The nanobody in this run covers a patch on the UPF0102 protein MM35RIKEN_05680, from Bacillota. A helix runs through the patch, exposing both greasy and charged side chains, with loops and short stretches of strand alongside. Every structure and binding verdict here comes from computation, with no experimental measurement behind it.

Target sequence: MSRSVGTWGEAQVANYLRQKKFRLVAHSYRCRFGEIDLIAMDGNTLCFVEVKTRSNLSVGLPRDYVTAAKRERIRKTALFYLSEKNLDCPVRFDVAEVYRGADGGVARITYMKNAFEVEAN

Starting nanobody: QVQLVETGGGLVQAGGSLRLSCATSGFTTDDYIIGWYRQAPGKERELVASIMEDDFTYYADSVKGRFTISRDNAKNTISLEMNSLKPDDTAVYYCNIIFIRNIGIRNWGQGTQVTVSS

Numbering is sequential along each chain and follows no antibody scheme. Each design edits the incumbent, the best nanobody so far, and is compared with it.

Q: What does R101G+R106L do in CDR3?

A: Predicted binding is unchanged, so the starting design stays. Arg101 lay along the target's tail, Val118 to Asn121, while Arg106 hydrogen-bonded to its Asn86 and Leu87. Glycine only grazes the target's Val91, and leucine rests on its Asp88. Those arginine contacts appear dispensable, or offset by new ones elsewhere.

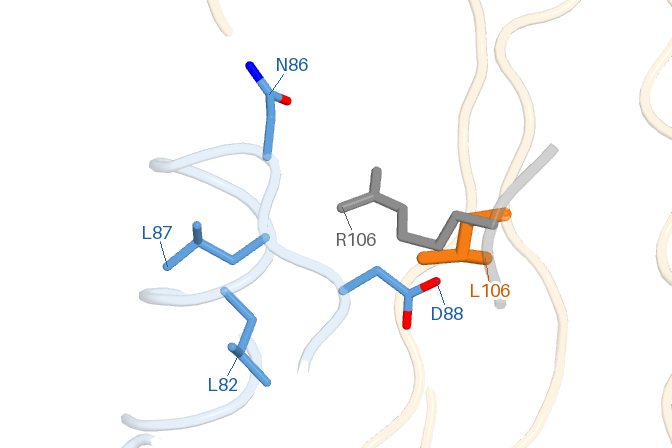
R106L near target Asn86, Leu87 and Asp88, with the old side chain gray, the new one orange and target residues blue. The close-ups each come from a single predicted structure, whose polar contacts are dashed; some don't hold up in repeat predictions, and the text doesn't count them.

Q: How does M52G, in CDR2, fare?

A: It is predicted to bind worse. Met52 lay against the target's Phe33 and Lys76, and with glycine no reliable placement emerges. Removing the side chain probably leaves a gap there.

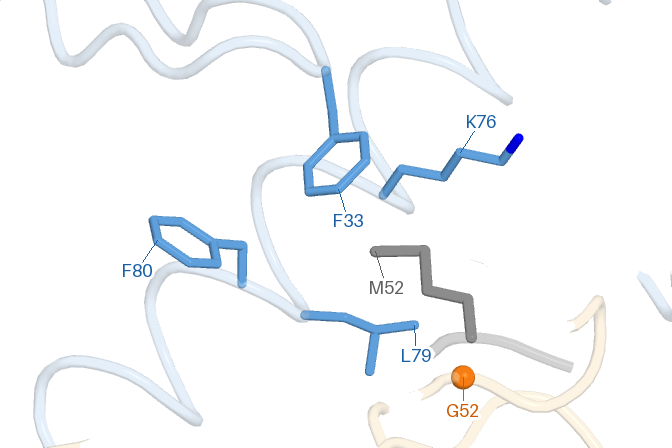
M52G beside target Phe33 and Lys76.

Q: What about I33Y+M52E, spanning CDR1 and CDR2?

A: The calculation strongly disfavors it and cannot dock it convincingly. Ile33 sat on the target's helix at Leu79, Phe80 and Ser83. Tyrosine may crowd that spot, or glutamate may bring charge against the target's Phe33; the effects cannot be separated.

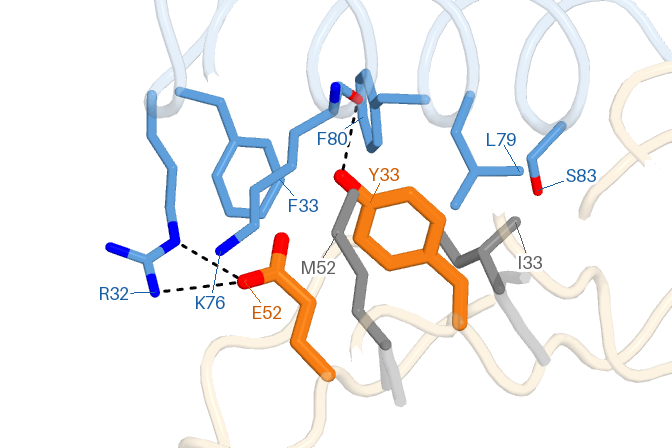
I33Y+M52E with target Phe33, Lys76, Leu79 and Phe80.

Q: Does I33V+I103F, in CDR1 and CDR3, change the picture?

A: Predicted binding is reduced. Valine shortens the side chain facing the helix, and phenylalanine enlarges one that touched the target's Val91. The resulting pose is too uncertain to blame either.

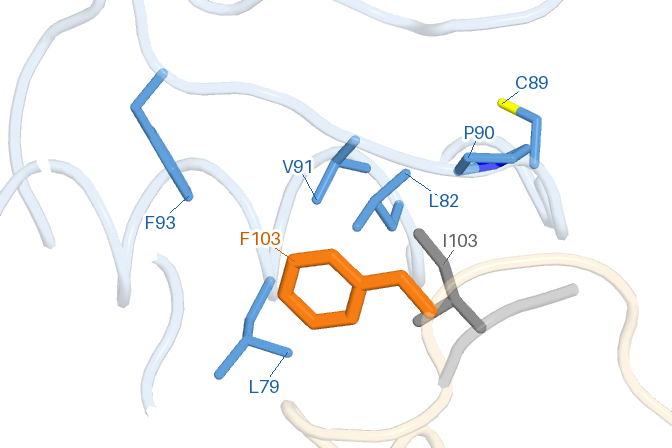
I103F, overlaid on the earlier design's pose, near target Pro90, Val91 and Phe93.

Q: What happens with M52F+Y58W in CDR2?

A: This design is predicted to bind better and becomes the incumbent. Phe52 keeps methionine's contacts with the target's Phe33 and Lys76 and also reaches Leu79. Trp58, like the tyrosine, meets the target's Phe33 and Phe80. Broader rings plausibly cover this aromatic patch more fully, though neither edit can claim the gain alone.

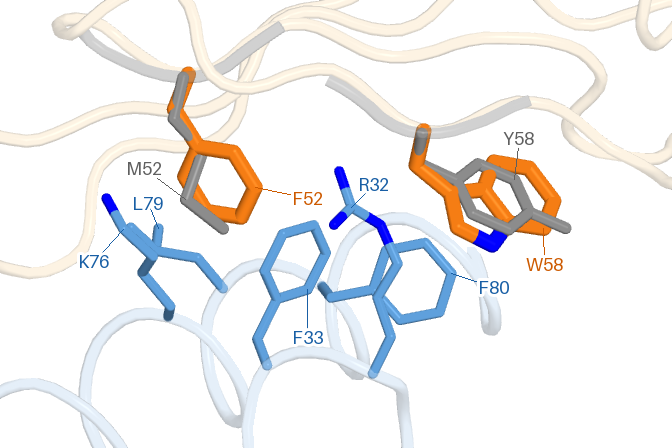
M52F+Y58W with target Phe33, Lys76, Leu79 and Phe80.

Q: And F56W, in the same loop?

A: The edit is predicted to be harmful. Phe56 touched the target's Phe33 and Lys76, whereas tryptophan trades Lys76 for Arg32. The nanobody's Glu53 also loses a salt bridge to the target's Arg75, so the bulkier ring may shift the loop.

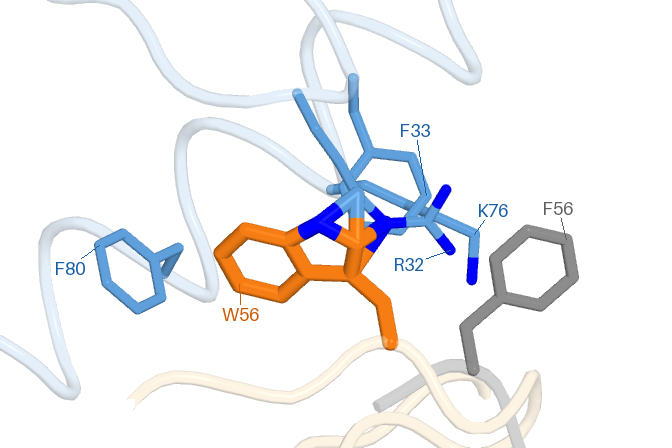
F56W among target Arg32, Phe33 and Lys76.

Q: Where does E53Y+W58E leave CDR2?

A: It is predicted to bind more weakly. Tyr53 exchanges the bridge to the target's Arg75 for a hydrogen bond to Glu72 and contact with Leu79. Glu58 pairs with the target's Arg32 but still lies against Phe33 and Phe80, where a carboxylate is probably a poor substitute for a ring.

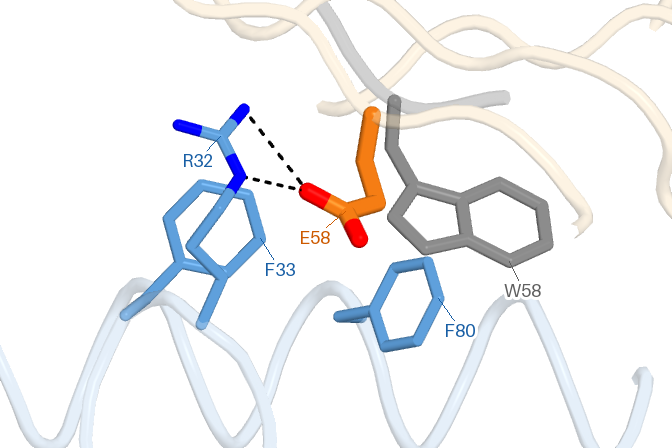
W58E with target Arg32, Phe33 and Phe80.

Q: What comes of D54Q+G104Y, in CDR2 and CDR3?

A: Predicted binding is sharply reduced, and no dependable pose is found. Asp54 formed a salt bridge with the target's Lys76, despite sitting near its Glu72, and Gly104 skimmed its Asp88. Either the lost charge or a ring in place of flexible glycine could be responsible.

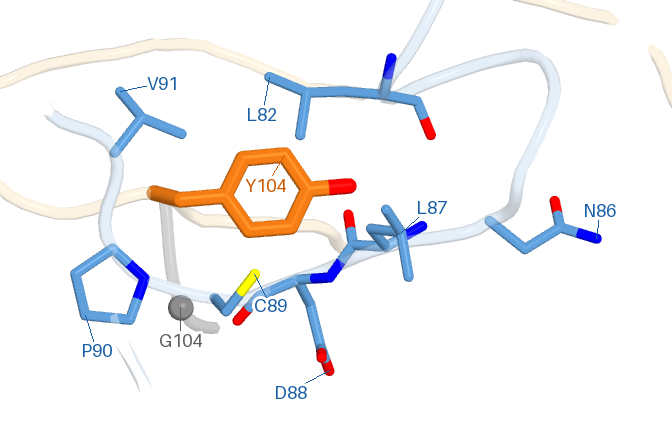
G104Y, overlaid on the earlier design's pose, near target Leu87, Asp88 and Cys89.

Q: How does F56D+I100L, in those same loops, compare?

A: Predicted binding is improved, and both edits carry forward. Asp56 still touches the target's Phe33 and adds salt bridges to Arg32 and Lys76. Leu100 keeps isoleucine's contacts with the target's Leu79 and Phe93, swapping Val118 for Val91. Charge pairing, a better hydrophobic fit or both could explain the gain.

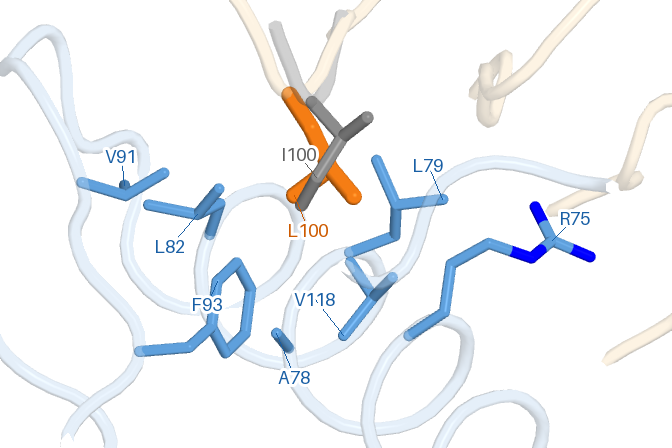
I100L among target Leu79, Val91, Phe93 and Val118.

Q: What does R101S do in CDR3?

A: It is predicted to be harmless, and the incumbent stays. Arg101, here bridged to the target's Glu119, gives way to a serine that hydrogen-bonds to the backbone of Glu119 and Asn121. The tail seems not to need a positive partner.

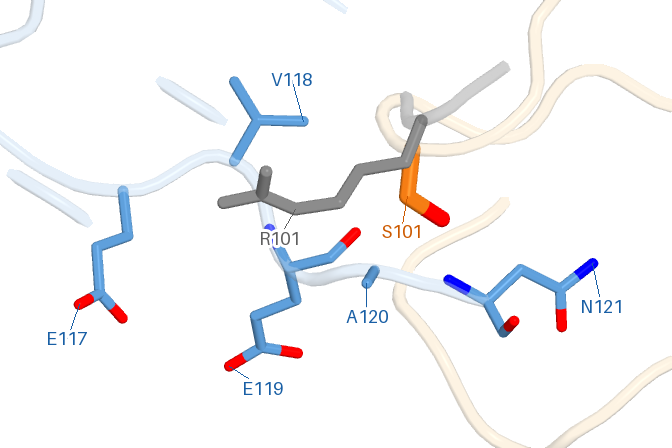
R101S along target Glu119, Ala120 and Asn121.

Q: And F52N+R101Q, in CDR2 and CDR3?

A: The calculation disfavors it. Asn52 only brushes the target's Phe33 and Lys76 and loses Leu79. Gln101 lies against the target's Val118 and Glu119 without the salt bridge. Since serine was tolerated at 101, the missing ring is the likelier cause.

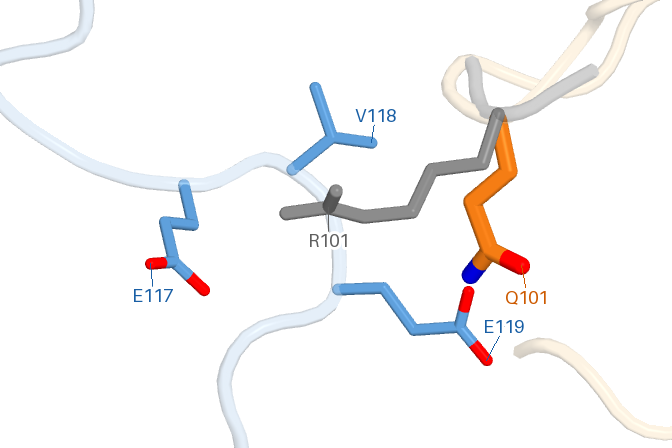
R101Q beside target Val118 and Glu119.

Q: What is the effect of D56A in CDR2?

A: Predicted binding is about the same, so Asp56 stays. Alanine gives up the bridges to the target's Arg32 and Lys76 and hardly reaches Phe33. Those bridges look convincing in a model, yet apparently contribute little overall.

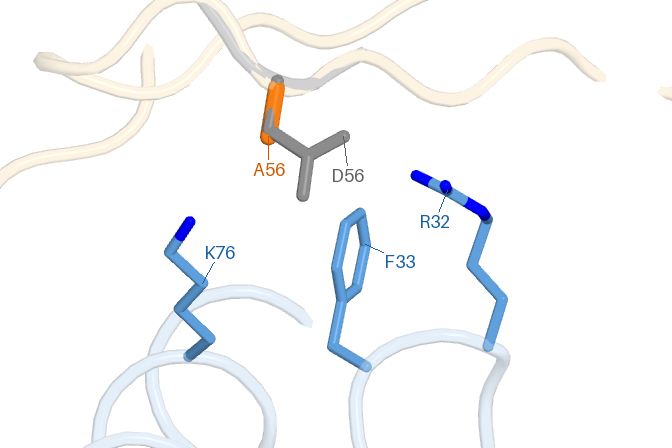
D56A with target Arg32, Phe33 and Lys76.

Q: How about F52Y, nearby?

A: It is predicted to bind about equally well, and Phe52 remains. Tyrosine keeps the contacts with the target's Phe33, Lys76 and Leu79 and adds a hydrogen bond to the Lys76 backbone. The ring seems to be what counts.

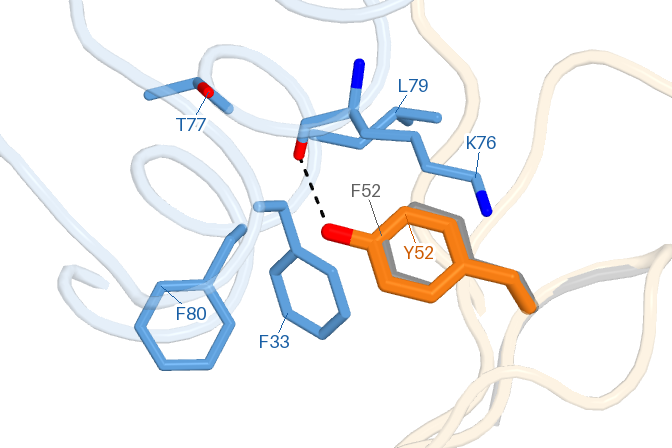
F52Y against target Phe33, Lys76 and Leu79.

Q: Does Y32T, in CDR1, make a difference?

A: Predicted binding is unchanged, as is the incumbent. Tyrosine and threonine alike make only glancing contact with the target's Leu79, so there is probably little to lose.

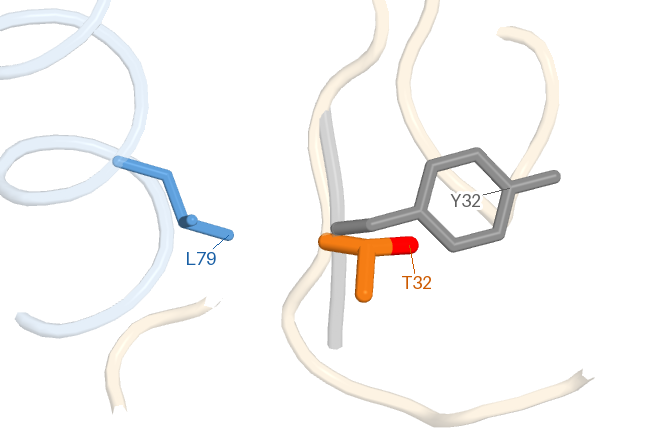
Y32T near target Leu79.

Q: What follows from S50I+R101V, in CDR2 and CDR3?

A: It is predicted to bind far worse, with no trustworthy placement. Ser50 sat just at the edge of contact with the target's Phe80 and Ser83, and Arg101 paired with its Glu119. Position 101 has tolerated other edits, so crowding by Ile50 is a reasonable but unproven suspect.

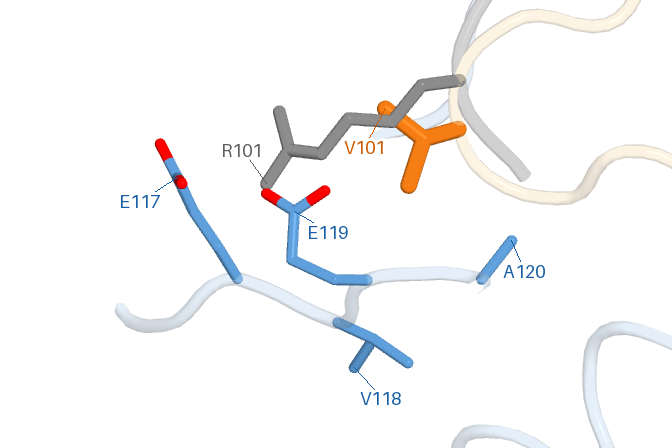
R101V near target Val118, Glu119 and Ala120.

Q: What does I98Y bring to CDR3?

A: The design is predicted to bind more tightly and takes over as incumbent. Ile98 touched the target's Leu82 and Ser83. Tyrosine keeps both, extends to Asn86 and Leu87, and hydrogen-bonds to Asn86. A long ring with a polar tip appears to suit the place where the helix gives way to a loop.

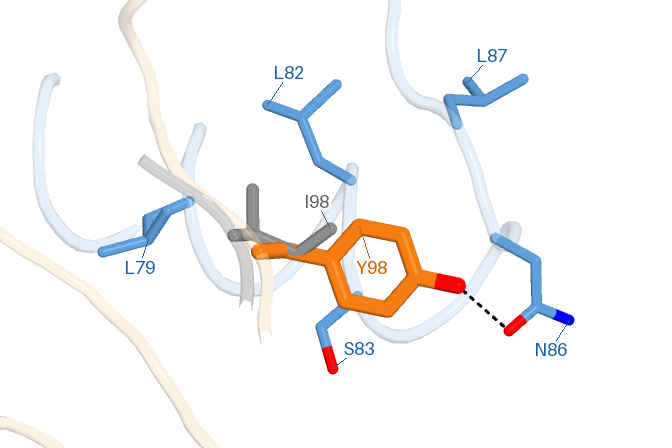
I98Y with target Leu82, Ser83, Asn86 and Leu87.

Q: How does L100N+G104S fare in that loop?

A: Predicted binding is reduced. Leu100 nestled among the target's Arg75, Ala78, Leu79, Phe93 and Val118, but asparagine holds no lasting contact. Ser104, like glycine, merely skims the target's Asp88. The emptied hydrophobic pocket is the more plausible cause.

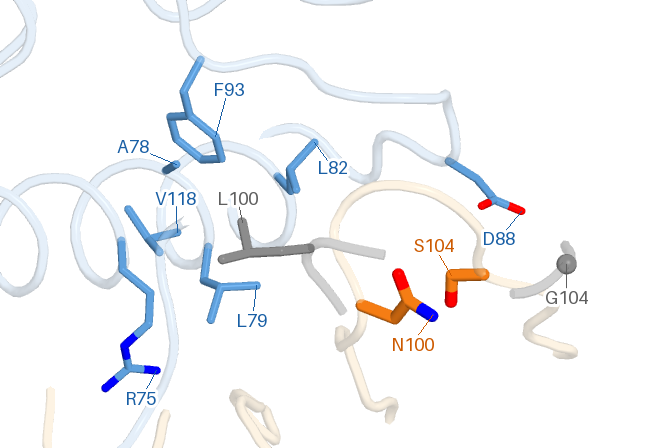
L100N+G104S with target Leu79, Asp88, Phe93 and Val118.

Q: And L100E+R101D, side by side?

A: This pair is predicted to be very harmful. Glu100 bridges to the target's Arg75 but abandons the greasy residues. Arg101 only grazed the target's Val118 and Glu119, and aspartate keeps no stable contact. A salt bridge seemingly cannot replace the filled pocket, and acids near Glu119 may add repulsion.

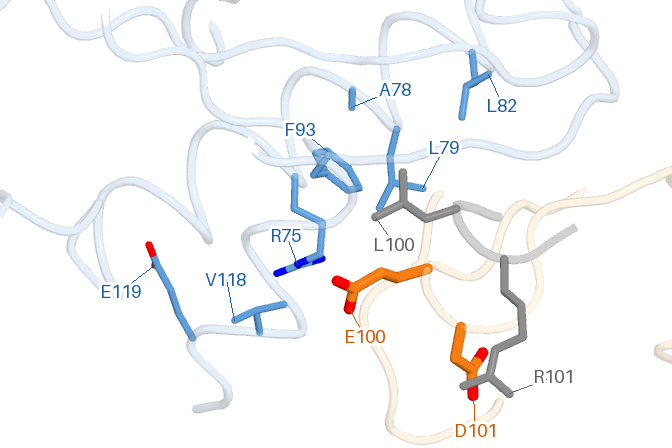
L100E+R101D with target Arg75, Leu79, Phe93 and Glu119.

Q: What about R101S+I105R, also in CDR3?

A: Predicted binding holds level, and the incumbent stands. Ser101 stays as marginal as arginine at the target's Val118 and Glu119. Arg105 leans on the target's Asp88, which isoleucine scarcely reached, but without evident benefit.

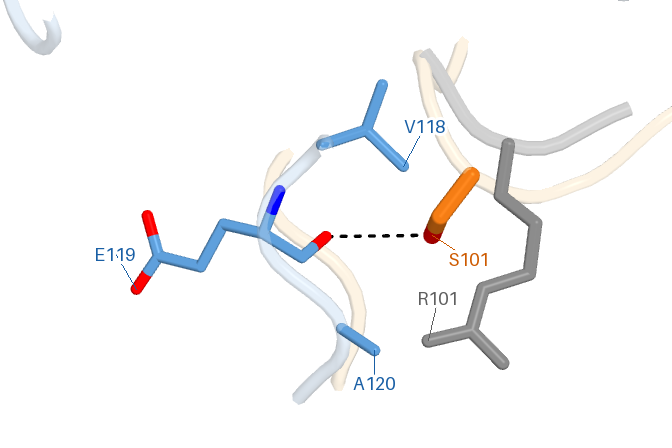
R101S near target Val118, Glu119 and Ala120.

The best design overall carries M52F+F56D+Y58W+I98Y+I100L. It is predicted to bind far better than the start, with a confidently modelled interface.

Final nanobody: QVQLVETGGGLVQAGGSLRLSCATSGFTTDDYIIGWYRQAPGKERELVASIFEDDDTWYADSVKGRFTISRDNAKNTISLEMNSLKPDDTAVYYCNIYFLRNIGIRNWGQGTQVTVSS

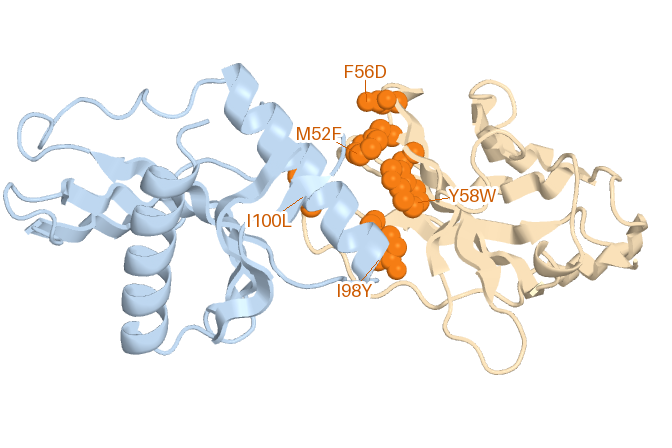
The whole final complex, target pale blue and nanobody pale orange, with side chains that differ from the start as orange spheres.

What, then, does this target want? The predictions favor aromatic rings at nanobody positions 52 and 58, covering the target's Phe33, Leu79 and Phe80. They favor leucine at 100, in the pocket by the target's Leu79 and Phe93, and tyrosine at 98, reaching from its Leu82 to Asn86. The nanobody's Ile33 and Asp54 are prudent to keep, although each was only changed alongside another edit. Its framework residues Tyr37, Leu47 and Trp108 also touch the target but go untested.

The calculation is more relaxed at the edges, accepting threonine at nanobody position 32, alanine at 56 and serine at 101. It disfavors glycine at 52, tryptophan at 56 and, in paired edits, asparagine or glutamate at 52 or 100 and glutamate at 58. Added bulk at 33, 50, 103 or 104 also calls for caution, on weaker evidence. Above all, the predictions favor keeping the hydrophobic patches covered over trading that coverage for a salt bridge.